# Designing a minibinder against a VOC domain-containing protein from Mycoplasmatota

Target sequence: MINQYFLNVAVKDAQKSKIFFEAIGFKFEPMFSNEIASSFKLTDTLYLMCLNTEFFESFTPKTKLNTVPHRLSQLNSLMLQSKDDVDYIYAKAIENGATELRPKEETEDWMYGKSFIDLDGYGWELGWIDYSKFKQ

Starting binder: SELSIVDLYLKYSNEEVLDILEEYFFRTIEEKGWDSEESRKAIKKSIKDKRKEVRENGGKVPLSSLPGFFIDLMNALEEIAKANQ

Co-folded model of the target and the binder:
Amino acid sequence: MINQYFLNVAVKDAQKSKIFFEAIGFKFEPMFSNEIASSFKLTDTLYLMCLNTEFFESFTPKTKLNTVPHRLSQLNSLMLQSKDDVDYIYAKAIENGATELRPKEETEDWMYGKSFIDLDGYGWELGWIDYSKFKQ
Amino acid sequence: SELSIVDLYLKYSNEEVLDILEEYFFRTIEEKGWDSEESRKAIKKSIKDKRKEVRENGGKVPLSSLPGFFIDLMNALEEIAKANQ
């Protein structure tokens, strides 16, 4: 059984990533960070680790980073506690240099979301779902 | 001045990092008021088990293995402290 999940992403500048992700409310984890790595605790069991490109590539000696412009290989979805949290985090992301991922978002009484592309080109979805409407 | 497992991973062998972390955990339980025979035993056992894993993996584990180990042991020590209160 999976105990913890560490999402590692290559970034241009871990210190700029620190500023961005703290601004959108991610909790910085100094114990797992330094000048070339910025880490954040997203849940009790989930961490984001932003590693400078050269450091990231030191773990993938036979594989180069995907740098093809305008192509995404992953979309990271965060389910949030409220619609207000979705709006707040999205506004902070845009204010700090993120760009919109989709020009129009779907909304429902039970589902709400916004999405953005971060400073390093990774896609993020922010969502809220009323899970009570799915359980019997 | 603050401990960073990423700095340690870059600077030392994995076994040396475990020696440093063992001392860090002993200091931490003293500072937090969690010090007990049970908590000290948990530190020693967890470090011993992790050292065996490092050796079985040729002396080096993946980067996130050490943060994961740190989190697991800190949580276990906190649970021991709660049970003793």
């Amino acid at each position: 059984m999976i105990n913890q999940y560490f999402l590692n992403v290559a970034v241009k500048d871990a210190q700029k990533s620190k500023i961005f992700f703290e601004a959108i409310g991610f909790k910085f984890e100094p114990m797992f960070s330094n000048e070339i790595a910025s880490s954040f605790k997203l849940t009790d069991t989930l961490y984001l680790m932003c590693l400078n490109t050269e450091f990231f590539e030191s773990f993938t000696p036979k594989t180069k980073l995907n740098t093809v412009p305008h192509r995404l290989s992953q979309l990271n979805s965060l389910m949030l506690q409220s619609k207000d949290d979705v709006d707040y985090i999205y506004a902070k992301a845009i204010e700090n240099g993120a760009t919109e991922l989709r020009p129009k978002e779907e909304t429902e009484d039970w589902m709400y979301g916004k999405s953005f592309i971060d400073l390093d080109g990774y896609g993020w979805e922010l969502g809220w779902i009323d899970y009570s409407k799915f359980k019997q | 001045s603050e401990l960073s497992i990423v700095d340690l991973y870059l600077k030392y062998s994995n076994e040396e990092v475990l020696d440093i972390l063992e001392e860090y955990f002993f200091r931490t339980i003293e500072e937090k008021g969690w010090d007990s025979e049970e908590s000290r035993k948990a530190i020693k056992k967890s470090i011993k088990d992790k050292r065996k894993e490092v050796r079985e993996n040729g002396g080096k584990v993946p980067l996130s293995s050490l943060p994961g180990f740190f989190i697991d042991l800190m949580n276990a020590l906190e649970e021991i402290a709660k049970a003793n209160q």

Every structure and every effect on binding described here comes from computation, with no experimental measurement behind it.

## The first helix and its surroundings

With L3V, V6T and L63F in the starting binder, our first template, is binding tightened or loosened? Loosened, the prediction says. In the opening loop, V3 only grazes target M31, where leucine rested. In helix 1, T6 gains hydrogen bonds to the backbone of target F32 and S33 but gives up valine's packing against F32, A37 and F55. In helix 4, F63 keeps leucine's partners, target M49, F55 and F59. Lost nonpolar contact may be the cost, though no single replacement can be blamed.

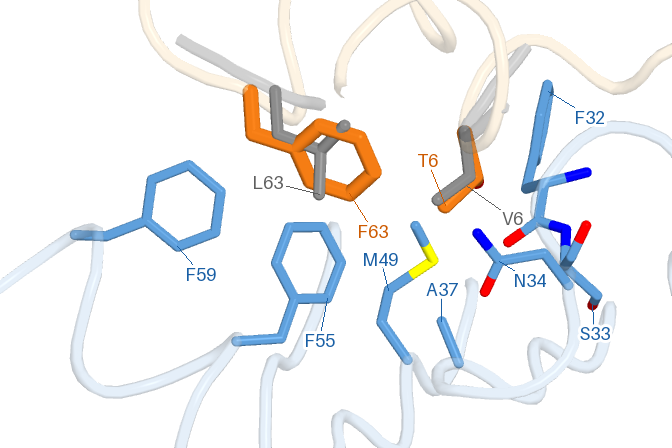
V6T and L63F near target F32, S33, M49 and F55, with old side chains gray, new ones orange and target residues blue. Here and below, any dashes link polar atoms that lie close in one sampled model; some don't hold up in repeat predictions, and the text doesn't count them.

Does N14Q hurt binding? No, predicted binding is essentially unchanged. Neither amide side chain at this helix 2 position holds a lasting contact with the target, and the template stays as it is.

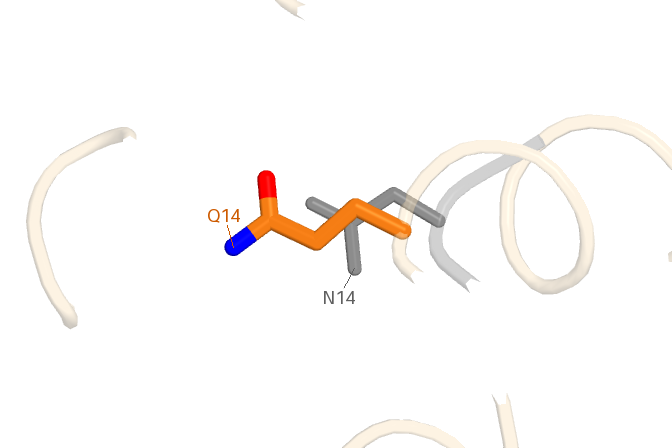
N14Q, with no target residue near enough to draw.

Suppose V6L were introduced alone: what would happen to binding? It would probably weaken. Valine fits among target F32, S33, N34, A37 and F55. Leucine keeps F32, reaches M49 and makes a backbone hydrogen bond to N34, but leaves A37 and F55, while binder Y9 loses target F59. The site seems to suit a compact side chain.

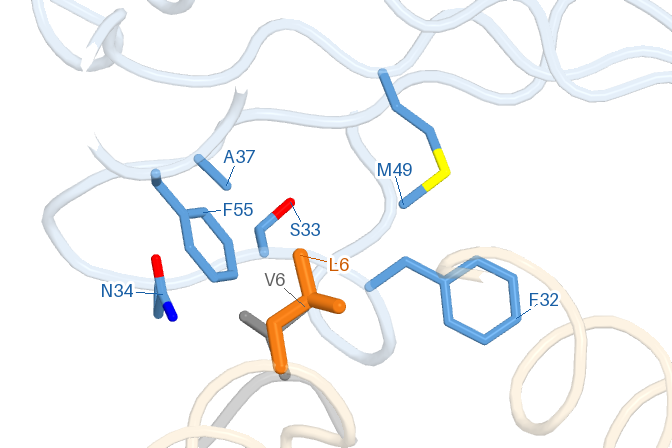
V6L among target F32, N34, A37, M49 and F55.

If we introduced G68H in helix 4, should we expect the binder to improve? No, expect a decline. Glycine scarcely meets target Q4 and F6, whereas histidine lies against both and hydrogen-bonds to N3. These added contacts do not explain the result.

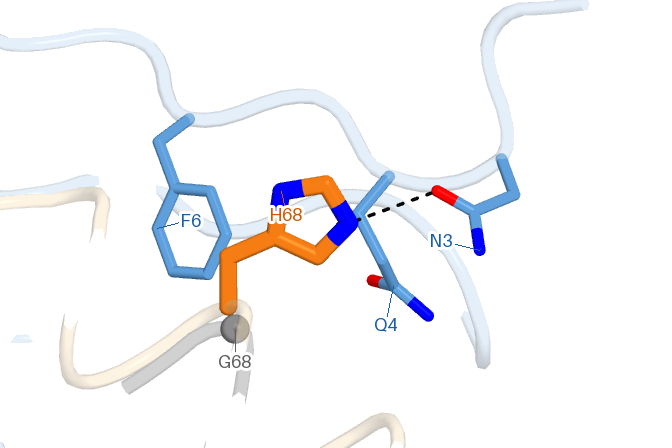
G68H beside target N3, Q4 and F6.

Is S4G, in the opening loop, likely to harm binding? Yes, the predicted harm is large. Serine hydrogen-bonds to the backbone of target S33, and with glycine the candidate has no reliably modelled placement. Glycine lacks the hydroxyl and makes the chain more flexible, so it may remove an anchor.

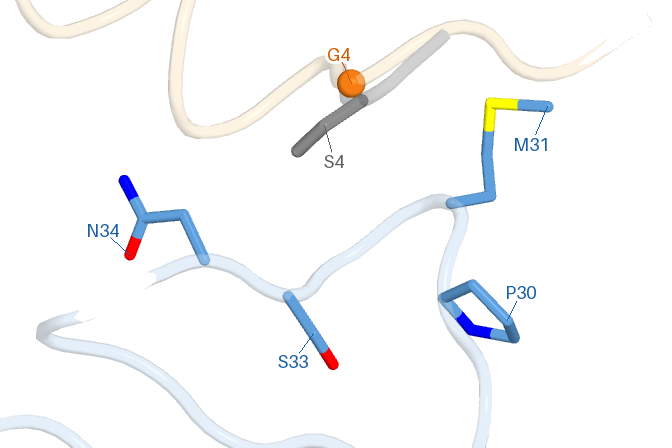
S4G beside target P30, M31, S33 and N34.

What do you predict I5L does to complex formation? It is predicted to leave it about the same, so the template stands. Both helix 1 residues lie against target M31 and F32 and form a backbone-to-backbone hydrogen bond with M31. Either hydrophobic isomer apparently serves.

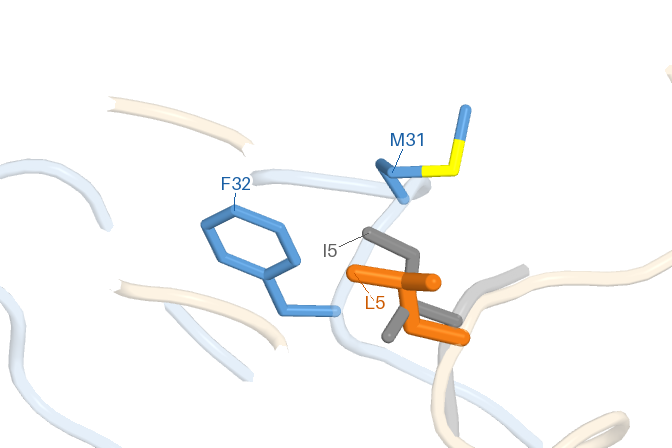
I5L beside target M31 and F32.

## Around the target's F6, M31 and F32

With S4L, Y24F and S64F, is binding tightened or loosened? Greatly loosened, by the look of the model, which cannot settle on an arrangement. In the template, Y24 in helix 2 touches target M31, and S64 in helix 4 touches target F6. All three replacements remove a hydroxyl. The one at position 4 is a suspect, but is not isolated here.

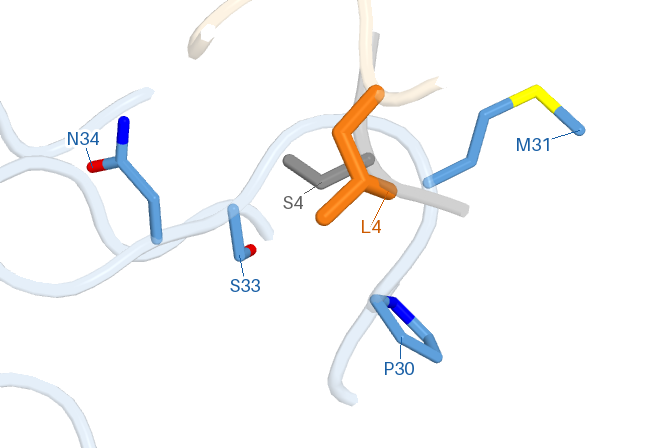
S4L beside target P30, M31, S33 and N34.

Does P67F hurt binding? No, it is predicted to help greatly, and this candidate becomes the template. Proline in helix 4 touches target F6 and F32, and phenylalanine keeps both while adding M49. Its ring probably fills this aromatic, nonpolar patch more completely, and removing proline may also steady the helix. The gain comes even though binder V6 loses target A37 and binder D72 loses its hydrogen bond to target N3.

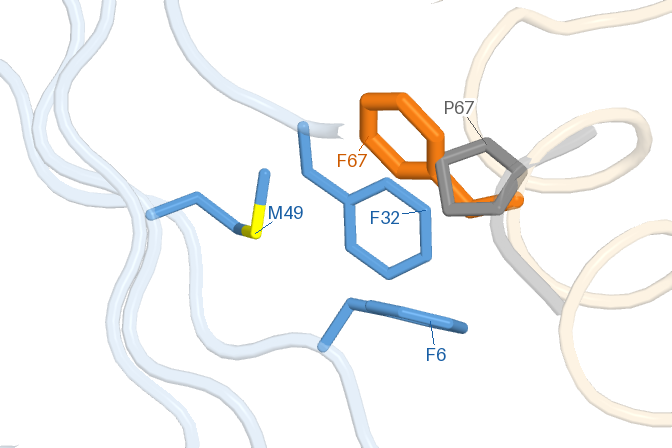
P67F among target F6, F32 and M49.

Suppose D7V, Y24I and G68F entered this new template: what would happen? Binding would probably weaken sharply, and no trustworthy complex emerges. Valine cannot reproduce the side-chain hydrogen bonding of D7, which pairs helix 1 with target N34. Isoleucine removes the ring beside target M31, and phenylalanine adds bulk near target Q4 and F6. Any of these could contribute.

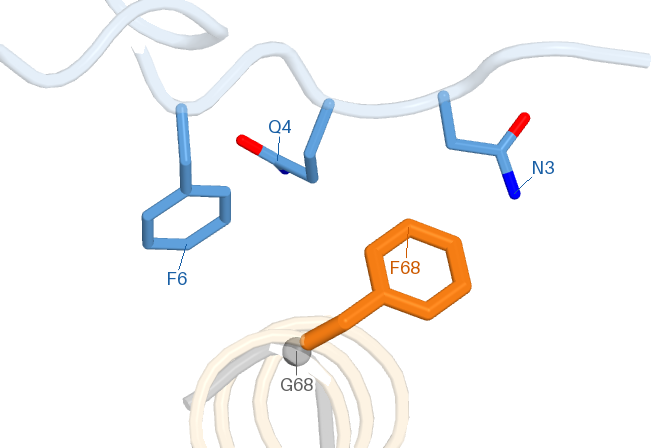
G68F beside target N3, Q4 and F6.

If we introduced S64L, should we expect improvement? No, a decline is expected. Leucine meets target F6 just as serine does, while binder D72, further along helix 4, loses its hydrogen bond to target Q4. The larger side chain may nudge the helix without finding a new partner.

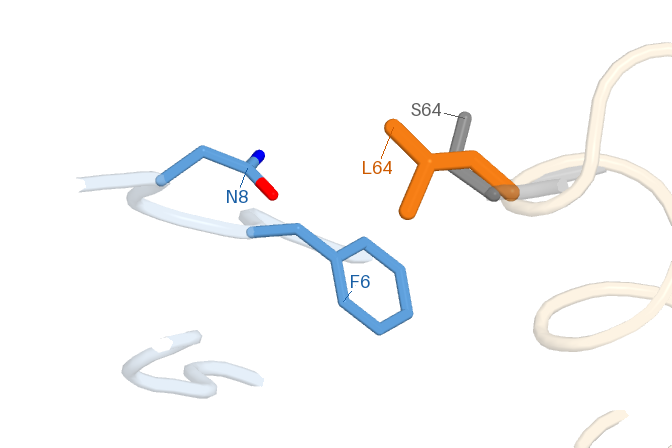
S64L beside target F6 and N8.

Are S4F, V6L and L10Y together likely to be harmful? Yes, very harmful in the prediction, which leaves the binder's position uncertain. The template's S4 both touches target M31 and bonds to S33, while V6 and L10 in helix 1 share target F55. Enlarging all three may crowd this edge, and V6L has already fared poorly alone.

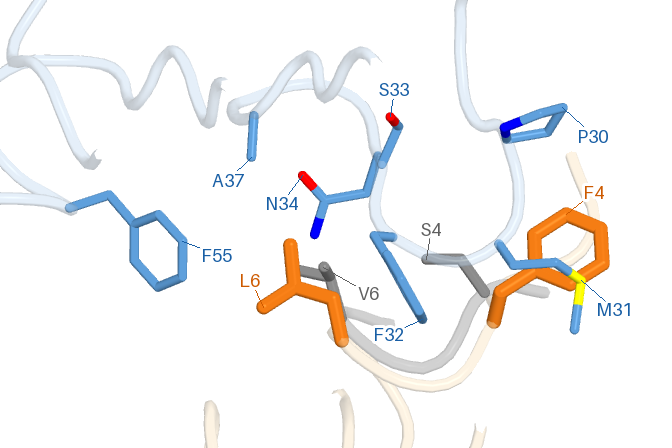
V6L and S4F near target M31, F32, S33, N34 and F55.

What outcome do you predict for Y24W? Complex formation is predicted to be disfavoured. Tyrosine rests on target M31, but tryptophan keeps no stable contact with the target, and binder D72 again loses target Q4. Although binder V6 regains target A37, the larger ring seems a poorer fit.

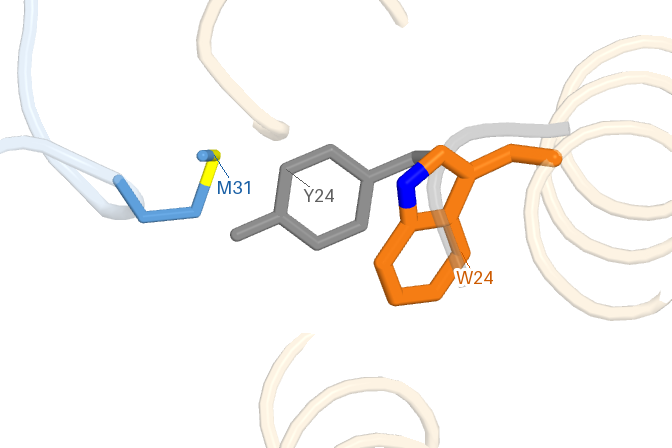
Y24W beside target M31.

With N14Q, F70Y and K82E, is binding tightened or loosened? Tightened, according to the model, and all three pass into the template. In helix 4, Y70 lies against target M31 and F32 as phenylalanine did. Positions 14 and 82, the latter also in helix 4, stay clear of the target before and after. N14Q alone made little difference earlier, so the added hydroxyl or the charge reversal may matter, but the contacts do not tell us which.

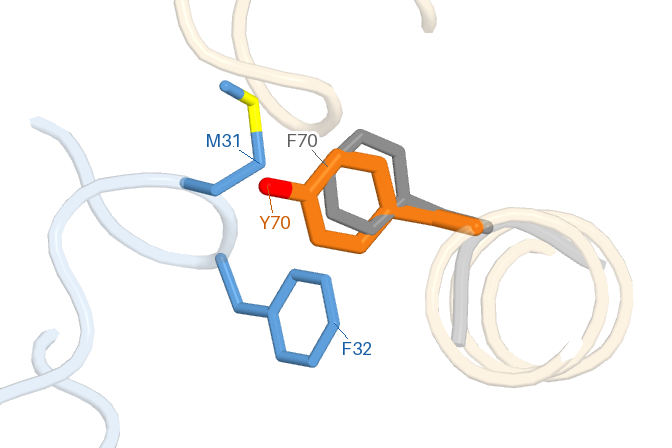
F70Y beside target M31 and F32.

## The opening loop and its partners

Do S4F, I5E and D7Q hurt binding? Yes, they are predicted to hurt badly, and the candidate finds no dependable placement. Position 4 loses its hydroxyl, position 5 brings a charge where isoleucine lay against target M31 and F32, and position 7 alters the partner of target N34. Their separate effects cannot be read from this candidate.

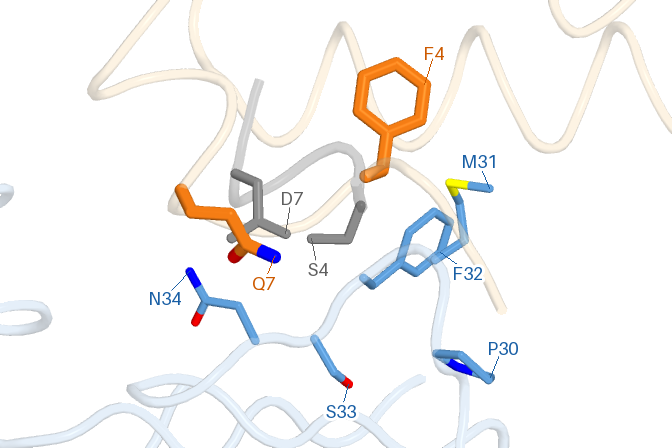
D7Q and S4F near target M31, F32, S33 and N34, with the candidate laid onto the template's pose.

Suppose S4F came alone: what would happen? Binding would probably be far weaker. Phenylalanine touches target P30 but forfeits serine's contact with M31 and its hydrogen bond to the S33 backbone. Binder L3 and L63 pick up target M31 and F55, respectively, without making up the loss. Since both glycine and phenylalanine fare badly here, the small hydrogen-bonding side chain seems to be what counts.

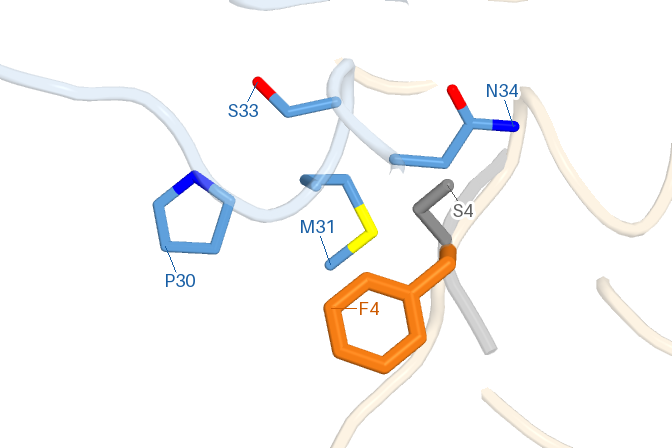
S4F beside target P30, M31, S33 and N34.

If we introduced S4M, S64Q and D72L, should we expect improvement? No, expect a steep decline. M4 merely brushes target P30, M31 and S33, losing serine's hydrogen bond. Q64 keeps target F6 and gains a hydrogen bond to N8, while L72 trades its bond to target Q4 for a faint touch on N3. The blame cannot be divided, though every candidate lacking S4 has dropped sharply.

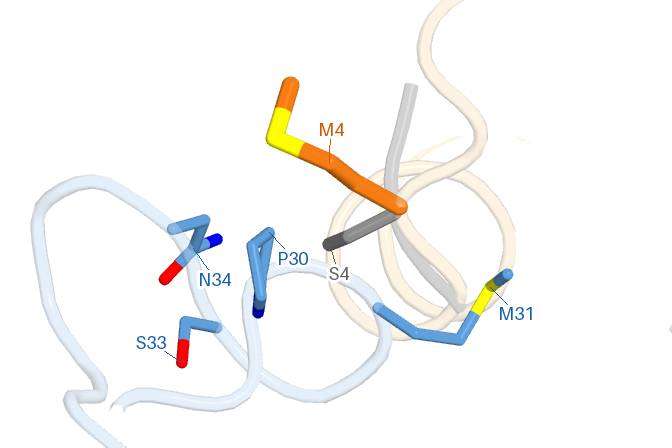
S4M beside target P30, M31, S33 and N34.

## What this target wants

The best design carries N14Q, P67F, F70Y and K82E. It is predicted to bind far better than the starting binder, with a confidently modelled interface.

Final binder: SELSIVDLYLKYSQEEVLDILEEYFFRTIEEKGWDSEESRKAIKKSIKDKRKEVRENGGKVPLSSLFGFYIDLMNALEEIAEANQ

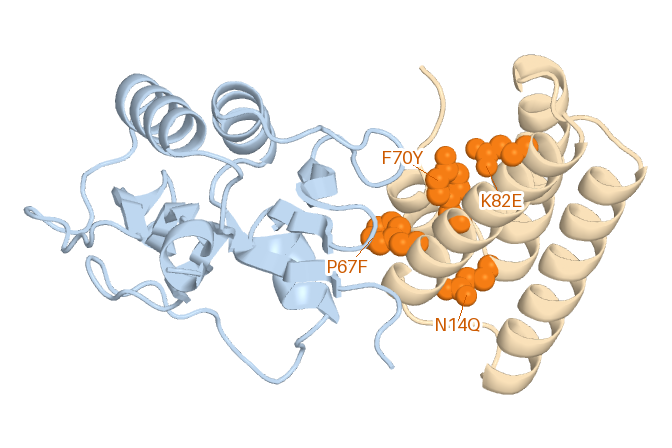
The whole final complex, target pale blue and binder pale orange, with side chains that differ from the start as orange spheres.

The predictions favour nonpolar coverage of target F6, M31, F32 and M49. Phenylalanine at binder position 67 is the clearest gain, alongside an aromatic ring at 70, isoleucine at 71, isoleucine or leucine at 5, and tyrosine at 24. Binder V6 and L10 cover target F55, while Y9 and L63 cover F59.

Around this core, they favour keeping binder S4 bonded to the backbone of target S33. The bonds from binder D7 to target N34 and from D72 to Q4 also persist, though neither binder residue is replaced alone.

They argue against replacing S4, against leucine at 6 or 64, against tryptophan at 24 and against histidine at 68. In these models, extra bulk pays at position 67, where it reaches more nonpolar surface, but an added contact alone is no promise of tighter binding.